The bacterial outer membrane chaperone Skp poses a problem of mixed chemistry at this site. Aromatic and aliphatic side chains lie among charged ones, across helices, strands and loops, so a binder has to cover greasy surface without leaving polar groups unpaired. The starting design was a helical minibinder of 65 residues.

Target sequence: MKQLILLLALFCGTAFASHSQKYAYIDSDYILDNMPEYHDAKEQLDKFAERWQKEIQERYKQIKERKDEFLRVEAILPDEEREQRKKEIENMESEALEMQQLRFGVNGDLFAKRKELIEPIQDRVFEALKKVASNRNFAFVFDKANQSNLIFADPKYDISKMVMRELGITEQ

Starting binder: SVKELVENMYKEVAEMGLSEDVKNKAFNQIYLLAKMAEAGFITEEELKELFEMLFEVLREIKEKQ

The two are predicted to dock like this:
């Protein structure tokens, strides 16, 4: 009698745990692609990247010009002046690398611009997702965006359109 | 920790030599997955598995360049 009651309790417990397996996913690329503010923010971010790439390209152009001049006269320079010009070129190269890291490195200027321009939009998507998940009692939610080929997810659990509806955006 | 996983993932992606467009999309996904983990929608272990999957996709993209 006790063993049968224990077995029934274990079975009922596992059935309830299985019943609480409500999961959903979103495709964040699809959602963002349908948000006009994302396209505006992405365009602004691309303009900063282009401007800073051109600044760095100009620095490397000037380095090349200084190196070409040095090669032309290197053999006839006094030793002290030859070493001074080498050091100037090395300093220009160091500064260009430093600028490239400042602009495009991890935690650099472009990364900071991304946080300024893009993350508020993603916060709106996430807040809409939280509201949809709460209203439908989803316990497990993830984003499959660029991983479609690696994640074989059943389309019936895709809540991207529900999230878009919560954001007040429509497919075009 | 979730914070350490996220910081390491940003660094690894930044160092892969990806185009800016691909890198930006990867950062979008890292941010949103981090928010989901912080909210309890996914566990730290699940976040780690999703980051490993993302990294494999990015490696494949890099090799096709």
């Amino acid at each position: 009698m006790k063993q049968l009651i224990l077995l029934l309790a274990l079975f009922c417990g596992t059935a309830f745990a299985s019943h609480s397996q409500k999961y959903a996913y979103i495709d964040s690329d699809y959602i963002l692609d349908n948000m006009p503010e994302y396209h505006d923010a992405k365009e602004q971010l691309d303009k900063f990247a282009e401007r800073w790439q051109k600044e760095i390209q100009e620095r490397y152009k000037q380095i090349k010009e200084r190196k070409d001049e040095f090669l032309r006269v290197e053999a006839i320079l006094p030793d002290e002046e030859r070493e001074q010009r080498k050091k100037e070129i090395e300093n220009m190269e160091s500064e260009a690398l430093e600028m490239q890291q400042l602009r495009f490195g991890v935690n650099g200027d472009l990364f900071a611009k991304r946080k300024e321009l893009i993350e508020p939009i993603q916060d709106r998507v996430f807040e809409a997702l939280k509201k949809v998940a709460s209203n439908r009692n989803f316990a497990f939610v993830f984003d499959k965006a660029n991983q479609s080929n690696l994640i074989f997810a059943d389309p019936k659990y895709d809540i991207s359109k529900m999230v878009m509806r919560e954001l007040g955006i429509t497919e075009q | 920790s979730v914070k350490e996983l996220v910081e390491n993932m940003y660094k690894e992606v930044a160092e892969m030599g990806l185009s800016e467009d691909v890198k930006n999309k990867a950062f979008n996904q890292i941010y949103l997955l981090a928010k989901m983990a912080e909210a309890g929608f996914i566990t730290e272990e699940e976040l780690k598995e999703l980051f490993e999957m993302l990294f494999e996709v990015l490696r494949e993209i890099k090799e096709k360049q």

All structures and effects on binding were computed rather than measured, and may be mistaken. Each mutant was compared with the template, the best design up to that point.

## L50->N

This mutation in binder helix 3 increased predicted affinity, and the mutant became the template. L50 had made a backbone hydrogen bond to target Q147, whereas N50 only grazed target F142 and D143. Binder F41 gained contact with target L129, but binder L33 and V57 lost packing. These contacts did not readily explain the gain.

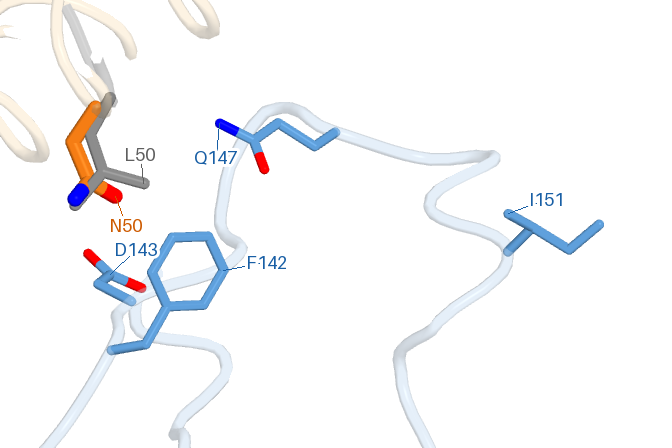
L50->N near target F142, D143, Q147 and I151, with the old side chain gray, the new one orange and target residues blue. In every panel, a dashed line is a polar contact in that particular model; the text goes by what most predictions agree on, which may be fewer bonds.

## E20->Y

Tyrosine at this helix 2 position raised predicted affinity and was carried forward. The glutamate had just skimmed target F104 and L110. Y20 lay against target D46, A49 and L110 and hydrogen-bonded to D46. Tyrosine probably suited this patch by offering a ring to the nonpolar residues and a hydroxyl to an acid that glutamate would tend to repel.

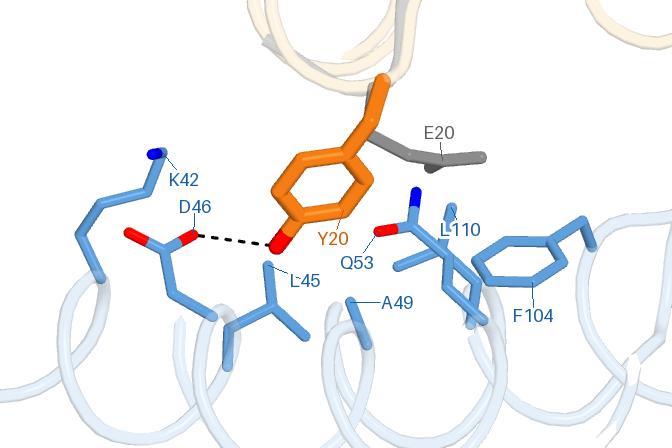
E20->Y with target D46, A49, F104 and L110.

## M36->R

With arginine at position 36 in helix 2, predicted affinity decreased, so methionine stayed. M36 had rested against target F126, L129, V141 and F142. R36 kept both phenylalanines, reached target D143 and hydrogen-bonded to the V141 backbone, but gave up L129, while binder L32 lost target F126. The new bond may not have repaid the cost of putting a bulky cation among nonpolar groups.

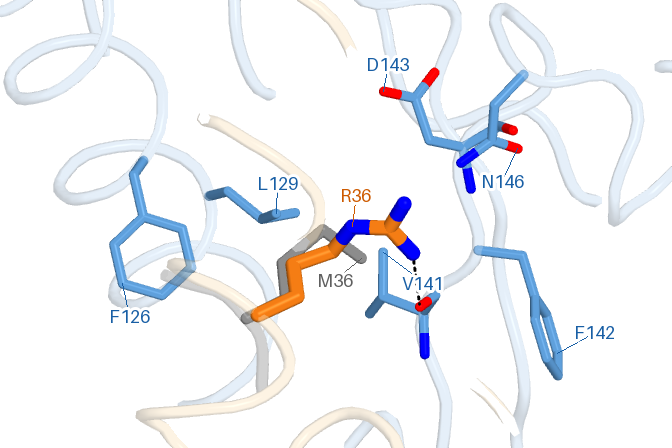
M36->R among target F126, L129, V141, F142 and D143.

## M36->E

Glutamate at the same position left predicted affinity about the same and was not adopted. E36 retained target F126 and L129 and exchanged V141 and F142 for F140. Charge alone therefore seemed not to explain the arginine result; its sign or the side chain's size may have mattered.

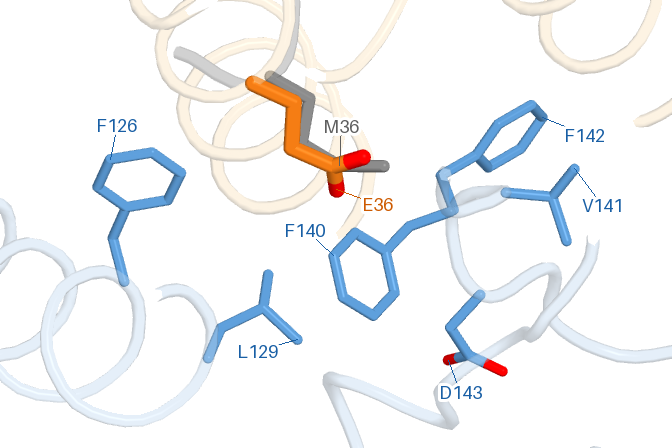
M36->E beside target F126, L129 and F140.

## V57->T

This helix 3 mutation made no real difference to predicted affinity, and the template kept valine. V57 had brushed target N146 and S148, and T57 was similarly loose against N146 and Q147. A swap between similar shapes at the periphery probably had little to disturb.

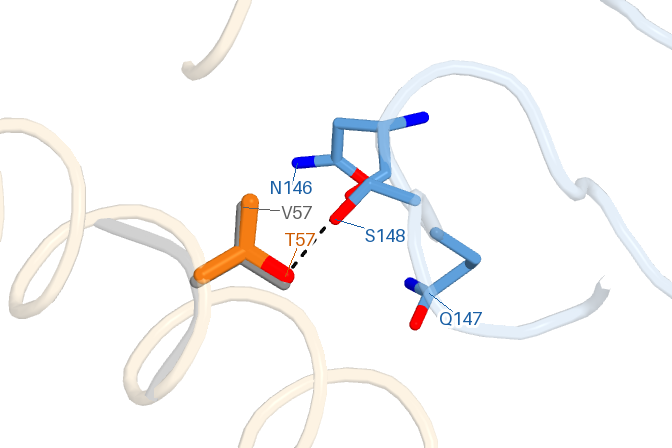
V57->T near target N146, Q147 and S148.

## F41->Y

Predicted affinity held steady when this binder loop residue became tyrosine, so the template stood. Either ring lay against target F126, K130 and A133, suggesting that the hydroxyl added little. Binder Q29 also gained a hydrogen bond to the target D143 backbone, without evident benefit.

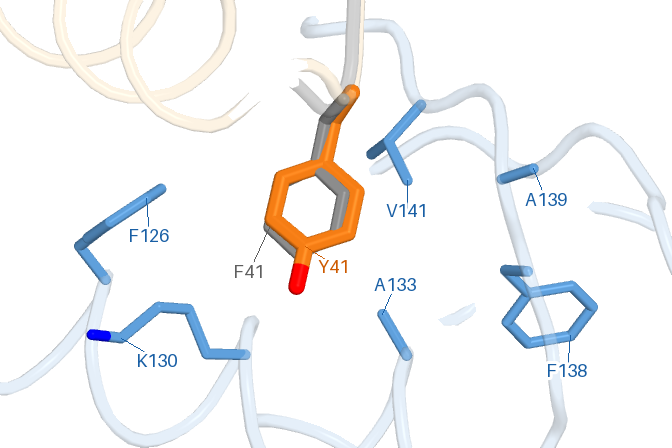
F41->Y with target F126, K130 and A133.

## K35->L

Replacing this helix 2 lysine with leucine left predicted affinity essentially unchanged, and lysine was retained. L35 lost the salt bridge to target D123 but preserved the contact with target F126. The lysine's hydrocarbon stem may have mattered more than its charge, since salt bridges compete with water.

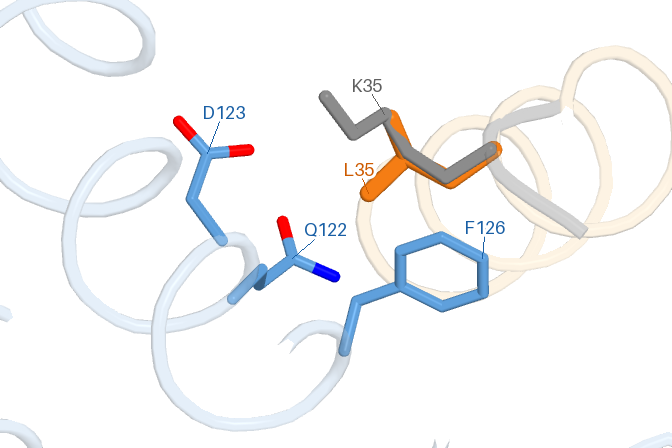
K35->L beside target Q122, D123 and F126.

## N24->Q and L32->M

Together, these helix 2 mutations increased predicted affinity, and both entered the template. Q24 hydrogen-bonded to target R114, as N24 had. L32 had packed against target F126, and the longer, more flexible M32 added V125 and D143. Elsewhere, binder Q29 bonded to the target D143 backbone, binder M36 reached that same residue, and binder V57 met target L150. Fuller packing was a plausible cause, but neither mutation was tested alone.

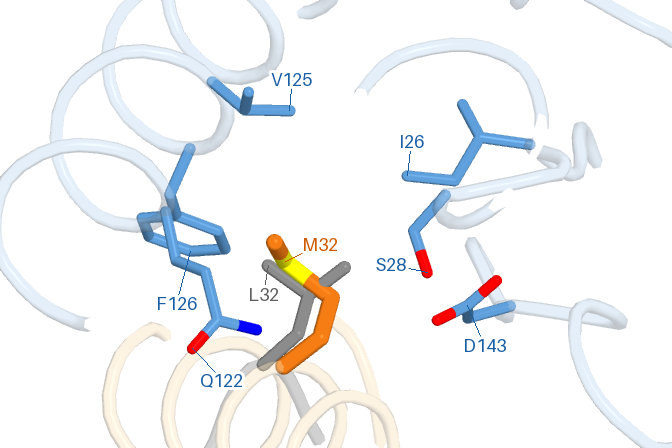
L32->M among target V125, F126 and D143.

## N28->I

Isoleucine at this helix 2 position lowered predicted affinity and was dropped. N28 had hydrogen-bonded to target Y38 and R114. I28 kept a backbone bond to target Q122, but its side chain could only lean against target Y38 and I118. Binder Q24, K25 and Q29 lost hydrogen bonds too. New contacts, including a salt bridge from binder K25 to target D29, apparently could not replace that polar network.

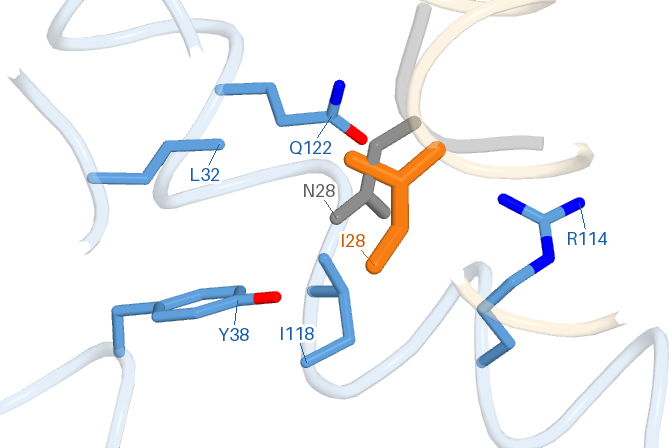
N28->I with target Y38, R114, I118 and Q122.

## E46->Q

Neutralizing this helix 3 glutamate had little effect on predicted affinity, and the template remained. E46 had rested on target F140, which Q46 scarcely reached, and binder N28 lost its packing against target Q122. Neither the charge nor these contacts seemed essential.

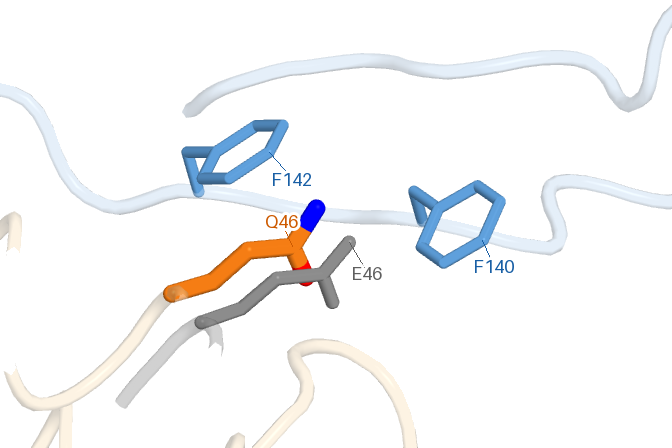
E46->Q near target F140 and F142.

## K25->A and L33->P

Predicted affinity fell sharply with this pair in helix 2, and neither was kept. K25 had made a backbone hydrogen bond to target N146, while A25 had no lasting contact. Position 33 only brushed target D143, before and after. Binder F27 lost target F111, binder N28 lost packing against target Q122, and binder Q29 changed partners. Proline lacks a backbone amide hydrogen and may have distorted the helix, although its effect could not be separated from the alanine's.

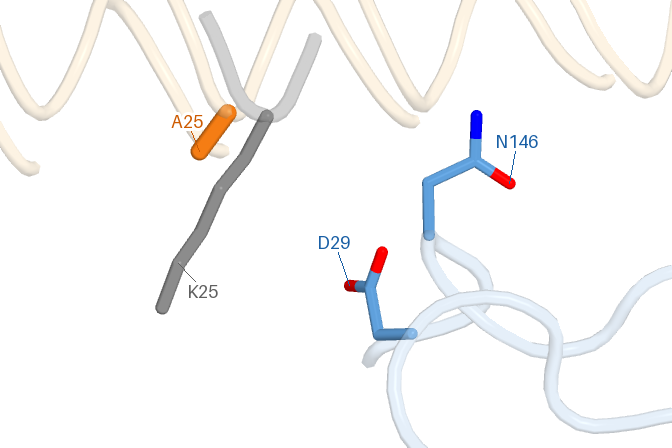
K25->A beside target D29 and N146.

## N28->V and Q29->K

These adjacent helix 2 mutations decreased predicted affinity and were discarded. V28 held on to target Q122 but lost the hydrogen bonds to target Y38 and R114. Binder K29 formed a salt bridge with target D29 in place of glutamine's bonds to target D143 and N146. Binder Q24 and K25 also lost bonds, as with N28->I. This again pointed to the polar network, without isolating either mutation.

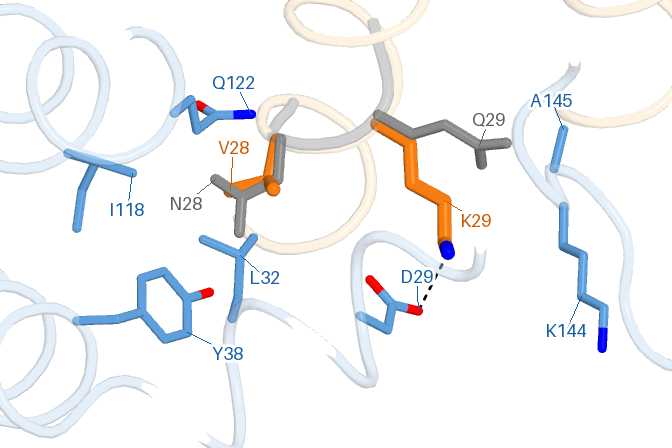
N28->V and Q29->K with target D29, Y38, Q122 and A145.

## Y31->K

Lysine at this helix 2 position caused a large decrease in predicted affinity, so tyrosine stayed. Y31 had lain across target E119, Q122 and D123 and hydrogen-bonded to D123. The mutant could not be placed reliably on the target, leaving its contacts unknown. Although lysine might seem to suit two acids, the broad ring and its hydroxyl probably supplied a fit that charge could not.

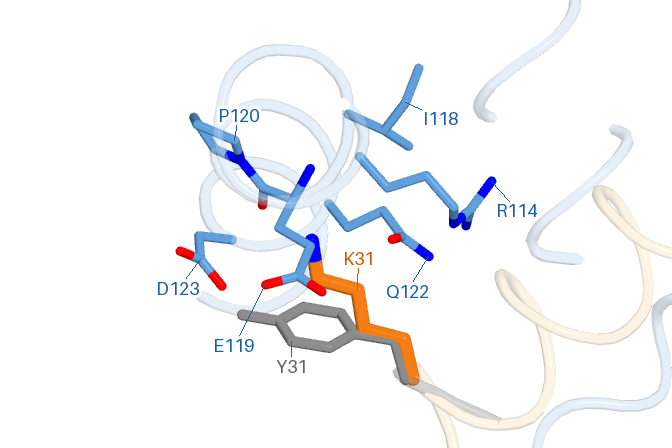
Y31->K laid onto the template's pose, near target E119, Q122 and D123.

## M36->L

Leucine at position 36 gave about the same predicted affinity and was not carried forward. It kept methionine's contacts with target V141, F142 and D143 but lost I26 and F126. Like the glutamate mutant, it suggested that this position tolerated different medium-sized side chains.

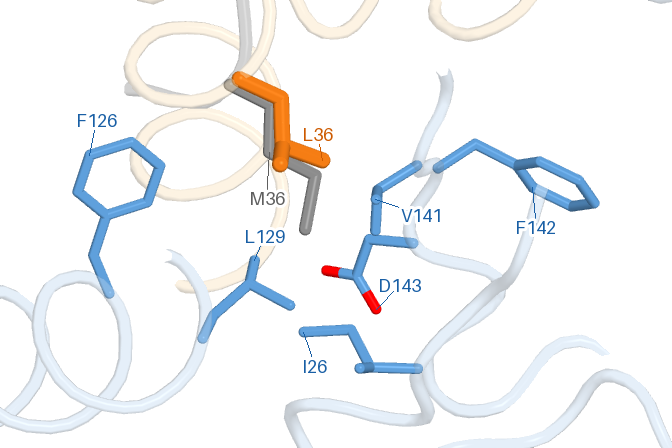
M36->L among target I26, F126, V141, F142 and D143.

## F27->Y

Adding a hydroxyl to this helix 2 ring hardly altered predicted affinity, and the template kept phenylalanine. Both residues sat against target F111 and R114, so the shared ring probably did the work.

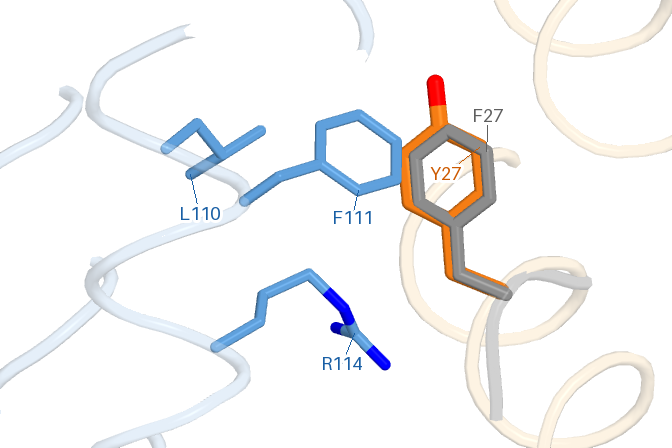
F27->Y beside target L110, F111 and R114.

## F41->Y on the later template

With Q24 and M32 now in the binder, this loop mutation again left predicted affinity level and was not adopted. Y41 kept target F126, K130, A133 and V141, lost L129, and added a hydrogen bond between its backbone and that of V141. The gain and loss may have balanced.

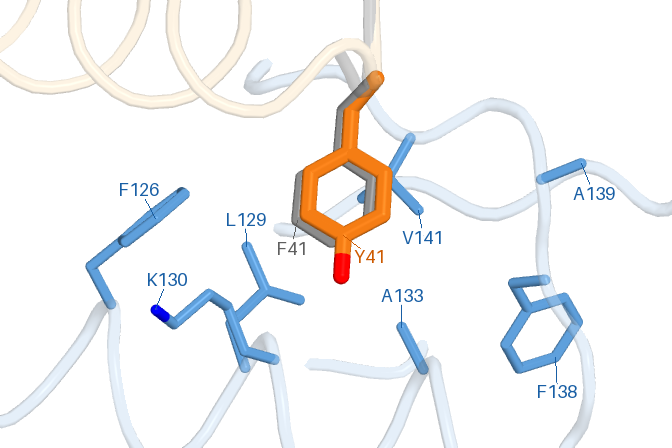
F41->Y with target F126, L129, K130, A133 and V141.

## The final design and what the target wants

The best design carried L50->N, E20->Y, N24->Q and L32->M, and its predicted affinity was far above that of the start.

Final binder: SVKELVENMYKEVAEMGLSYDVKQKAFNQIYMLAKMAEAGFITEEELKENFEMLFEVLREIKEKQ

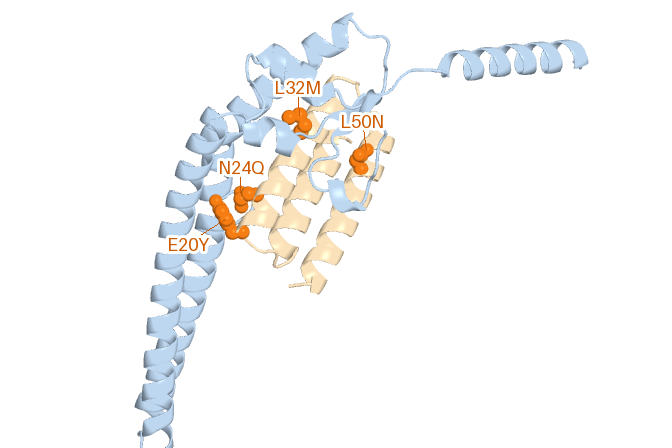
The final complex, with the target pale blue, the binder pale orange and side chains that differ from the start as orange spheres.

The predictions favored an interface carried mainly by binder helix 2. Tyrosines at 20 and 31 each combined ring packing with a hydrogen bond to a target aspartate. Amides at 24, 28 and 29 served target Y38, R114 and the stretch from D143 to N146, and methionine at 32, tested only alongside Q24, covered target V125 and F126. Binder positions 27 and 41 accepted either phenylalanine or tyrosine, while 35, 46 and 57 tolerated the substitutions tried. Asparagine was preferred to leucine at 50, for unclear reasons.

The predictions argued against arginine at binder position 36, lysine at 31 and branched nonpolar residues at 28. Proline within helix 2 also looked best avoided, though that evidence came from a double mutant.